Designing a small helical binder for peptidyl-tRNA hydrolase 2

The chemical problem at this site is to fit two kinds of surface at once. The target, mitochondrial peptidyl-tRNA hydrolase 2 from Apocrita, presents greasy helical side chains beside loops with polar backbone groups. Burying the former is favorable, while burying the latter without hydrogen bonds is costly.

The target sequence: MGELLSRLVYLIKNGMPKEPYKMVLVVRTDILMTKGKVASQCSHAAVECFSKSSKNIMQKKNVESWMFLGQPKIVLKINSEDSIIKLSDDAKKIGLVTSLIRDAGRTQLEPGTISVLGIGPGPNRLIDKITSHLKLL

The starting binder, 65 residues long: DILDKFTREDVKKLIDALELVQEAYRKAGPDSPRSAHLKKDIKELREFLEKIKKRKGFDDLKISQ

This is the structural model for those sequences.
Amino acid sequence: MGELLSRLVYLIKNGMPKEPYKMVLVVRTDILMTKGKVASQCSHAAVECFSKSSKNIMQKKNVESWMFLGQPKIVLKINSEDSIIKLSDDAKKIGLVTSLIRDAGRTQLEPGTISVLGIGPGPNRLIDKITSHLKLL
Amino acid sequence: DILDKFTREDVKKLIDALELVQEAYRKAGPDSPRSAHLKKDIKELREFLEKIKKRKGFDDLKISQ
Repeated sequence: MGELLSRLVYLIKNGMPKEPYKMVLVVRTDILMTKGKVASQCSHAAVECFSKSSKNIMQKKNVESWMFLGQPKIVLKINSEDSIIKLSDDAKKIGLVTSLIRDAGRTQLEPGTISVLGIGPGPNRLIDKITSHLKLL
Repeated sequence: DILDKFTREDVKKLIDALELVQEAYRKAGPDSPRSAHLKKDIKELREFLEKIKKRKGFDDLKISQ
């Protein structure tokens, strides 16, 4: 109740969401990752996106709206380092929070390998502009 | 008491918020983790709205199912 009440107070004052919100997690499929690794890297991306967004006053409405709507997350796939980097740049240009997750080299990946990109949370309308060509993982 | 600070307009916005969460719940599908989270929030929001309506005398304001 306390967390939900605080969120409701904020949204009543700053505007209730009138459109859907999501976070997108983009997984590279051109590198070999076990199911457990994909899960852990996606988790890292989601936490980092939430943390970055929560620290940015310009993102507070996105965070609170997304949380209120049930924190929807969509996992997509992409097949190259160049493409995931360009996607990250495109998301930044339209004002979305991003998180490029680089592996620390403790498991299947070489150190510094980009594995997952987190985008958002933000309005579906904005996120779809840059992700609509990607397929679900 | 925080309930005393809610205006009639605030309660209408809360009812609108409940309708948004209920719509999101219907779209999420029954087996998703999002659906479980939304179901909990729907319950909590309904209980909160009942308390405010009773406390403030806004019984004429209807809550959709």

All structures and binding effects here are computed, and none comes from an experiment. Each round modifies the current lead, the best design so far, and numbered positions always refer to the binder. The model cannot place the starting design reliably on the target.

Round 1. Substituting L to R at position 14 and L to A at position 20 is predicted to impair binding. Both lie in the first helix, which loses nonpolar surface and gains a charge. Neither design docks convincingly, so contacts cannot explain the difference. The starting design remains the current lead.

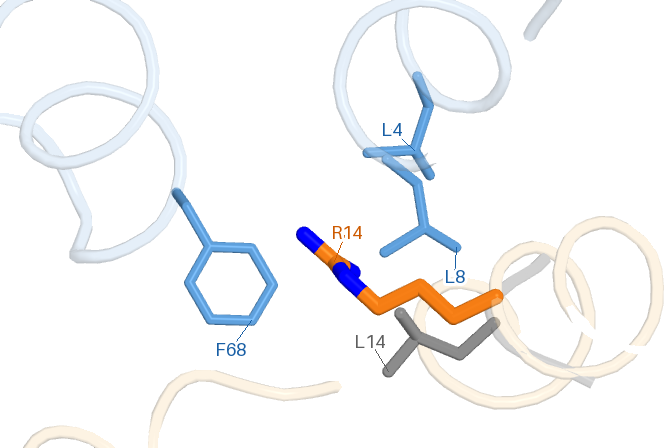
L to R at position 14 near target L4, L8 and F68, with the old binder laid onto the new pose; old side chains are gray, new ones orange and target residues blue. Only one of the repeated predictions is pictured each time, with dashes for its possible hydrogen bonds; the text follows the consensus of the predictions, so the two can differ.

Round 2. With A to V at position 24 and R to Q at position 34, predicted binding is stronger. A defined pose appears, in which V24 on the first helix grazes target L69. On the second helix, Q34 hydrogen-bonds to the backbone of target L69 and rests against G70 and P72. A neutral amide plausibly suits this exposed backbone, though either substitution could be responsible. Both enter the current lead.

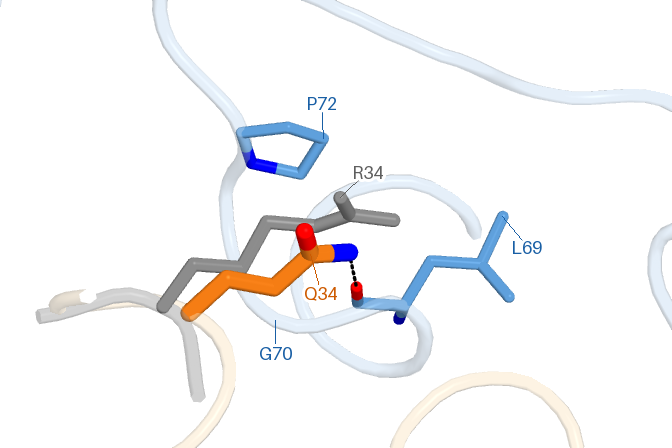
R to Q at position 34, with target L69, G70 and P72.

Round 3. K to M at position 13, together with H to R at position 37, is expected to hurt greatly. In the current lead, K13 brushes target I12, and H37 brushes target G70 and Q71. The variant has no dependable pose and is discarded. Arginine may be too long to sit beside that loop.

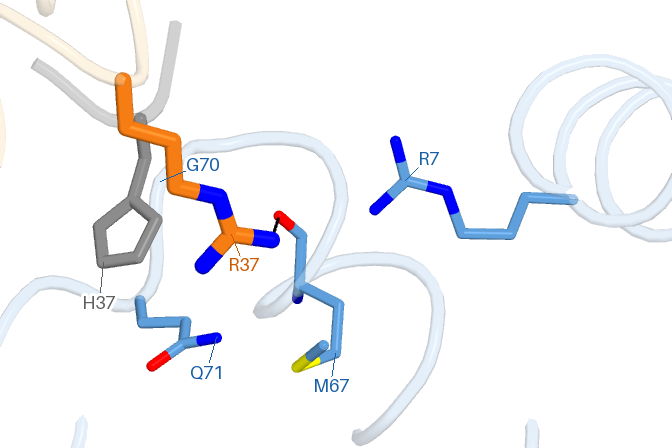
H to R at position 37, with target R7, M67, G70 and Q71.

Round 4. Changing D to Y at position 41 and E to M at position 44 makes the design far less likely to bind, by the model. These second-helix acids lie against target L4 and M1, respectively. Less polar replacements might seem suitable, yet the pose becomes uncertain, perhaps because tyrosine is too bulky. The current lead stands.

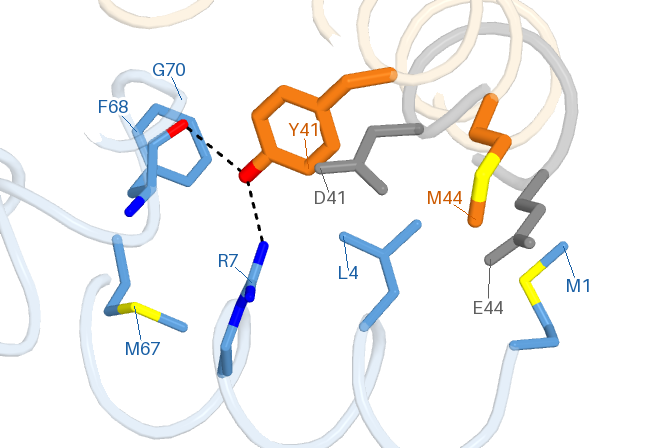
D to Y at position 41 and E to M at position 44, with target M1, L4, R7, M67, F68 and G70.

Round 5. The combination of L to F at position 14, A to P at position 17 and E to R at position 44 is far inferior by the score. Previously L14 meets target L8 and I12, A17 meets F68, and E44 meets M1; afterward the binder cannot be placed reliably. Proline lacks a backbone NH and may disrupt the first helix, although it is not tested alone. All three are dropped.

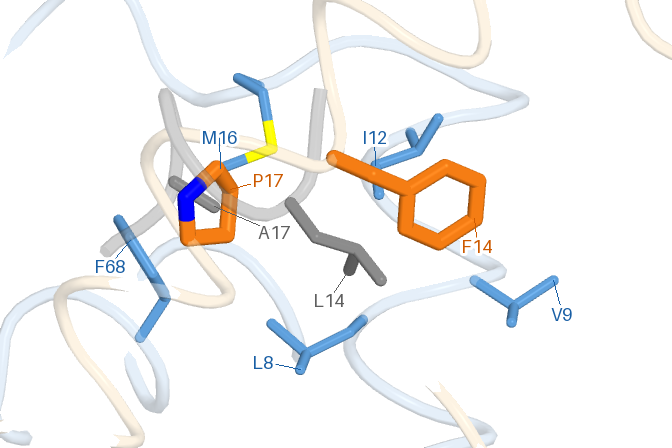
L to F at position 14 and A to P at position 17, with target L8, V9, I12, M16 and F68.

Round 6. L to F at position 38 with E to Y at position 44 is predicted to impair binding severely. L38 nestles against target L69 and G70, where a rigid ring may not fit, and E44 lies on target M1. With both aromatics present, no clear pose survives, and the current lead is retained.

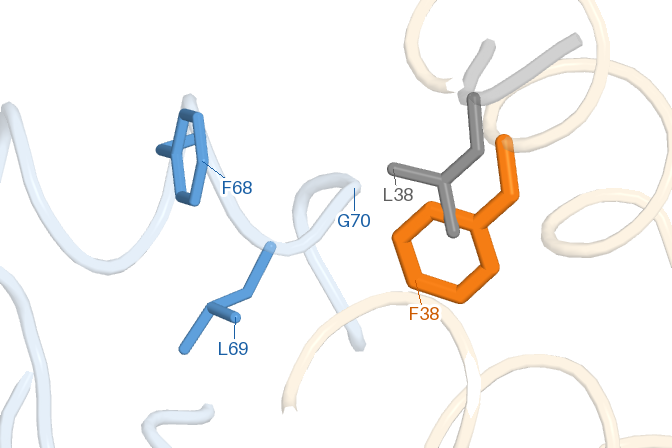
L to F at position 38, with target F68, L69 and G70.

Round 7. Predicted binding is much weaker with F to K at position 6, D to H at position 10 and L to T at position 20. In the current lead, which stays, the loop residue F6 skims target L5 and V9, D10 skims I12, and L20 covers P17. The variant docks unreliably, possibly because lysine and threonine offer these nonpolar partners poorer cover.

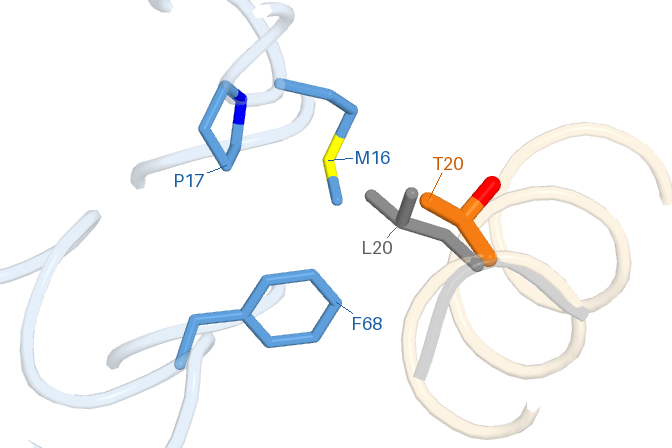
L to T at position 20 near target M16, P17 and F68, with the variant laid onto the earlier design's pose.

Round 8. Substituting F to Y at position 6 and L to F at position 45 is expected to hurt badly. F6 has only light contact with target L5 and V9, as does L45 with target L4 and L8. Enlarging them leaves the pose unresolved, for reasons these slight contacts do not reveal. Neither substitution is kept.

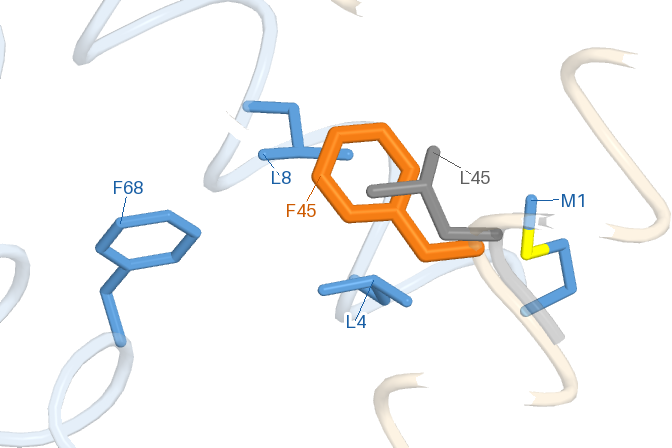
L to F at position 45 near target M1, L4, L8 and F68, with the variant laid onto the earlier design's pose.

Round 9. L to F at position 20 and V to I at position 24 together are predicted to improve binding. Where leucine reaches target P17, F20 spreads across P17, K18, E19 and L69, while I24 still only grazes L69. Binder I2 also gains target L5, and binder H37 settles on target G70 and hydrogen-bonds to the M67 backbone. The broad ring bridging two target segments is the likelier contributor. This becomes the current lead.

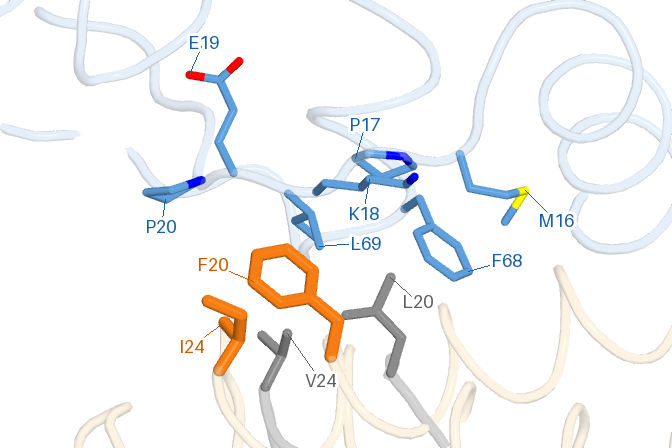
L to F at position 20 and V to I at position 24, with target M16, P17, K18, E19, P20, F68 and L69.

Round 10. A design carrying F to I at position 6, K to A at position 13 and E to V at position 44 is much less likely to bind, by the model. F6 now lies against target L5 and I12, while K13 lightly meets I12 and M16, and E44 lightly meets M1 and L4. The smaller replacements may fall short of these partners. They yield no trustworthy pose and are set aside.

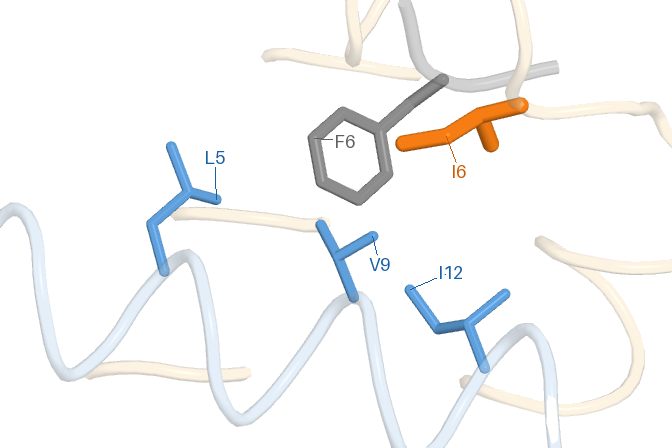
F to I at position 6, with target L5, V9 and I12.

Round 11. With F to W at position 20 and Q to N at position 34, predicted binding is far weaker. Tryptophan may overfill the space between target P17 and L69, and the shorter asparagine may miss the L69 backbone that glutamine reaches. Either could explain why the pose is lost. The current lead is unchanged.

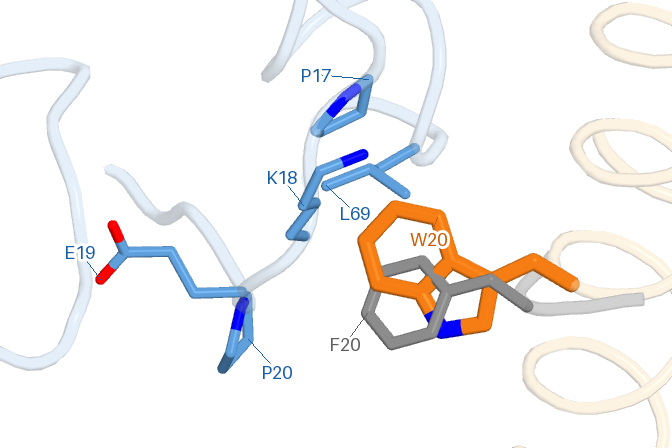
F to W at position 20, with target P17, K18, E19, P20 and L69.

Round 12. F to Q at position 20, E to R at position 44 and L to Y at position 45 give a design far inferior by the score. Polar groups arrive where F20 spans the target's P17 loop, E44 brushes M1 and L4, and L45 leans on F68. Burying them is probably costly, and the variant, lacking a settled pose, is dropped.

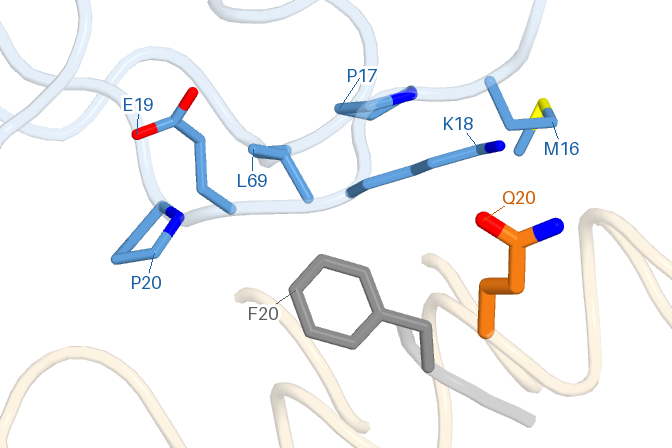
F to Q at position 20, with target M16, P17, K18, E19, P20 and L69.

Round 13. Together, A to F at position 17, H to N at position 37 and F to I at position 48 are expected to help. F17 keeps alanine's contacts with target M16 and F68 and adds P17 and L69. N37 hydrogen-bonds to the backbone of target G70, replacing histidine's bond to M67. I48 adds target L4 and L8 to M1 and L5.

Binder L3, F6 and E44 gain contacts while V21, D41 and L45 lose some, so the credit cannot be divided. Wider nonpolar coverage is a reasonable explanation, and all three substitutions join the current lead.

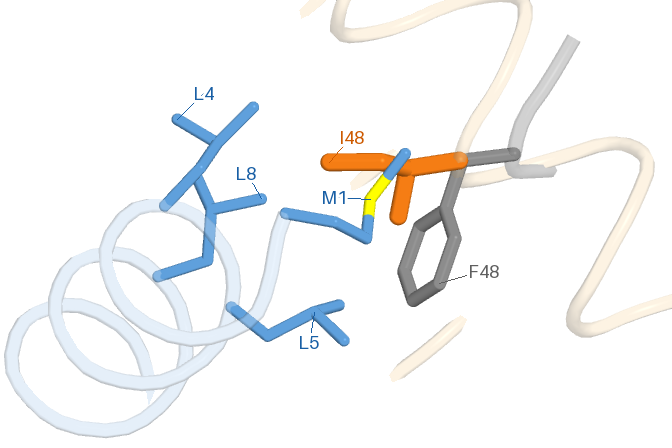
F to I at position 48, with target M1, L4, L5 and L8.

Round 14. Substituting F to Y at position 17 and E to K at position 44 is predicted to impair binding sharply. The first adds a hydroxyl to a ring surrounded by target M16, P17, F68 and L69, where it may lack a partner. The second reverses the charge beside target L4. Docking becomes uncertain, and the current lead holds.

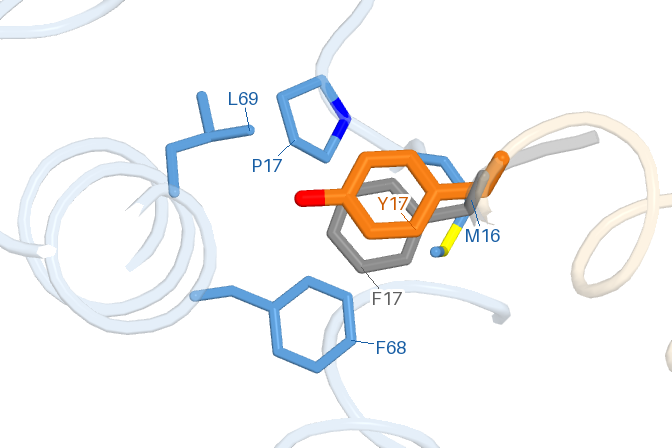
F to Y at position 17, with target M16, P17, F68 and L69.

Round 15. F to I at position 20 plus Q to K at position 34 leaves the design far less likely to bind, by the model. Isoleucine lacks the flat face that spans target P17 to L69, and lysine may not reproduce glutamine's bond to the L69 backbone. No reliable pose emerges, and neither is carried forward.

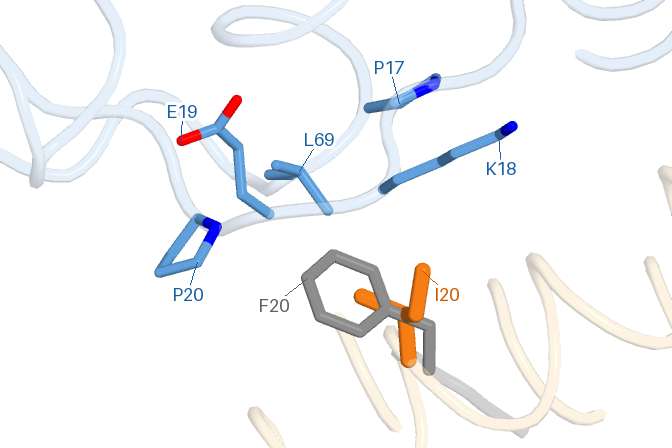
F to I at position 20, with target P17, K18, E19, P20 and L69.

Round 16. D to P at position 41 with E to L at position 44 is superior by the score. Aspartate only skims target M67 and F68, whereas P41 sits against L4 and F68. L44 extends from target L4 to L5 and L8. Binder F20 gains target P20 and binder L45 regains F68, although binder I2, L3 and F6 lose L5.

Replacing two acids beside a greasy patch probably eases burial. Shape seems to matter too, since methionine, valine and tyrosine at position 44 appear only in inferior combinations. The pair enters the current lead.

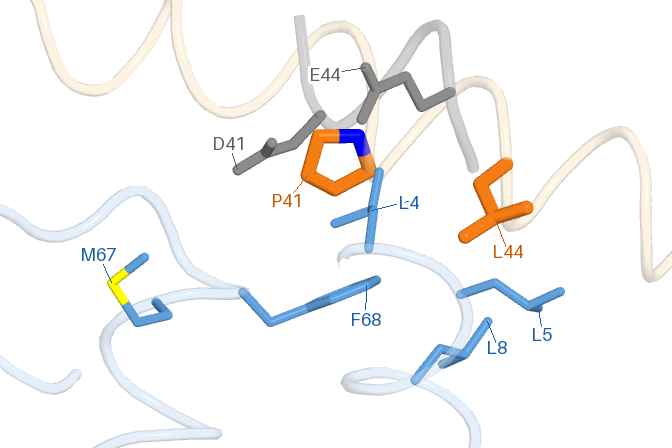
E to L at position 44 and D to P at position 41, with target L4, L5, L8, M67 and F68.

Round 17. Predicted binding is weaker with F to L at position 20 and P to N at position 41. Leucine keeps target K18, E19 and L69 but gives up P17 and P20. N41 trades proline's nonpolar contacts for a hydrogen bond to the target F68 backbone. Binder Q34 loses its backbone bond and binder L14 loses target M16. Gains near the binder's N terminus apparently do not compensate, so the current lead stays.

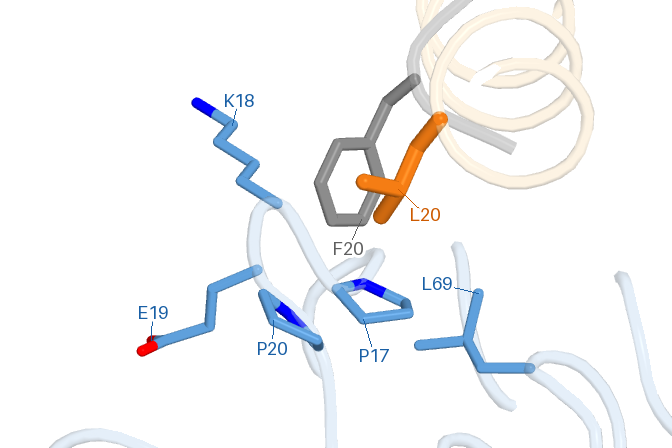
F to L at position 20, with target P17, K18, E19, P20 and L69.

Round 18. F to Y at position 6, L to I at position 14 and L to Q at position 45 are expected to hurt considerably. Y6 rests on target V9 instead of brushing I12, and I14 keeps target I12 but loses M16. Q45 merely grazes target L4 and F68, where leucine sits firmly on L8 and F68. Although binder F17 gains target L8 and L11, binder F20 loses P20. Thinner cover from positions 14 and 45 may explain the drop, and the variant is discarded.

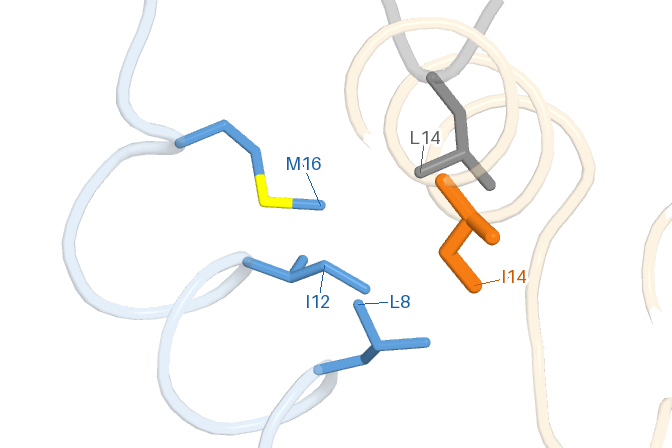
L to I at position 14, with target L8, I12 and M16.

Round 19. V to A at position 11 with P to N at position 41 is predicted to impair binding. Position 11 makes no steady target contact in either form. N41 hydrogen-bonds to the backbone of target M67 and F68 and still touches F68, but leaves L4. As in round 17, binder Q34 loses its bond, L14 loses target M16 and F20 loses target P20. The repetition suggests that asparagine here shifts the binder at the expense of other contacts. The current lead is kept.

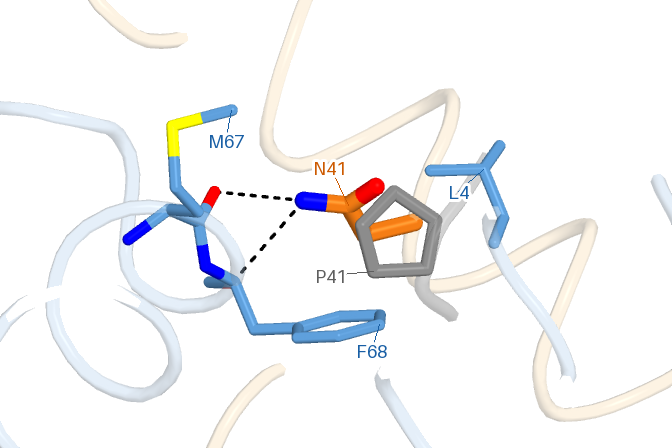
P to N at position 41, with target L4, M67 and F68.

The best design comes from round 16 and combines the substitutions of rounds 2, 9, 13 and 16. It is far superior to the start by the score, and its modelled interface is well defined.

Its sequence: DILDKFTREDVKKLIDFLEFVQEIYRKAGPDSPQSANLKKPIKLLREILEKIKKRKGFDDLKISQ

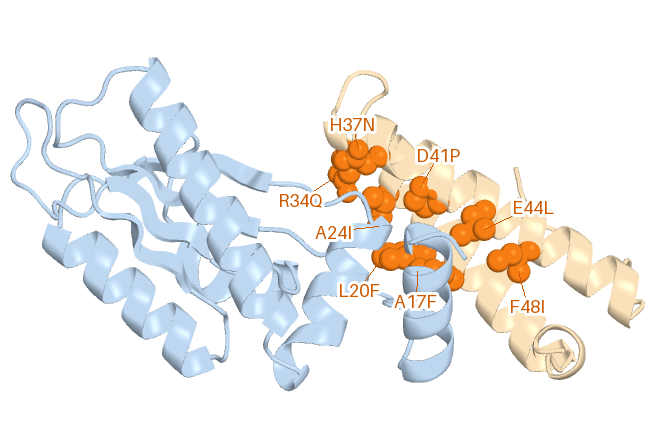
The whole final complex, with the target pale blue, the binder pale orange and side chains that differ from the start as orange spheres.

The predictions favor a largely nonpolar face across both binder helices. On the first, they favor leucine at position 14 for target I12 and M16, phenylalanine at 17 for M16, P17 and F68, phenylalanine at 20 for the loop from P17 to P20 and for L69, and isoleucine at 24 for L69. On the second, they favor leucine at 38 for target L69 and G70, with proline at 41 and leucines at 44 and 45 covering L4, L5, L8 and F68. Neutral amides complete the interface: glutamine at 34 and asparagine at 37 bond to the target backbone at L69 and G70.

Because the substitutions come in groups, the cautions are tentative. The predictions disfavor replacing either phenylalanine, putting positive charge at 34, 37 or 44, placing aromatic rings at 38, 41, 44 or 45, and trading nonpolar contact at 41 or 45 for an amide.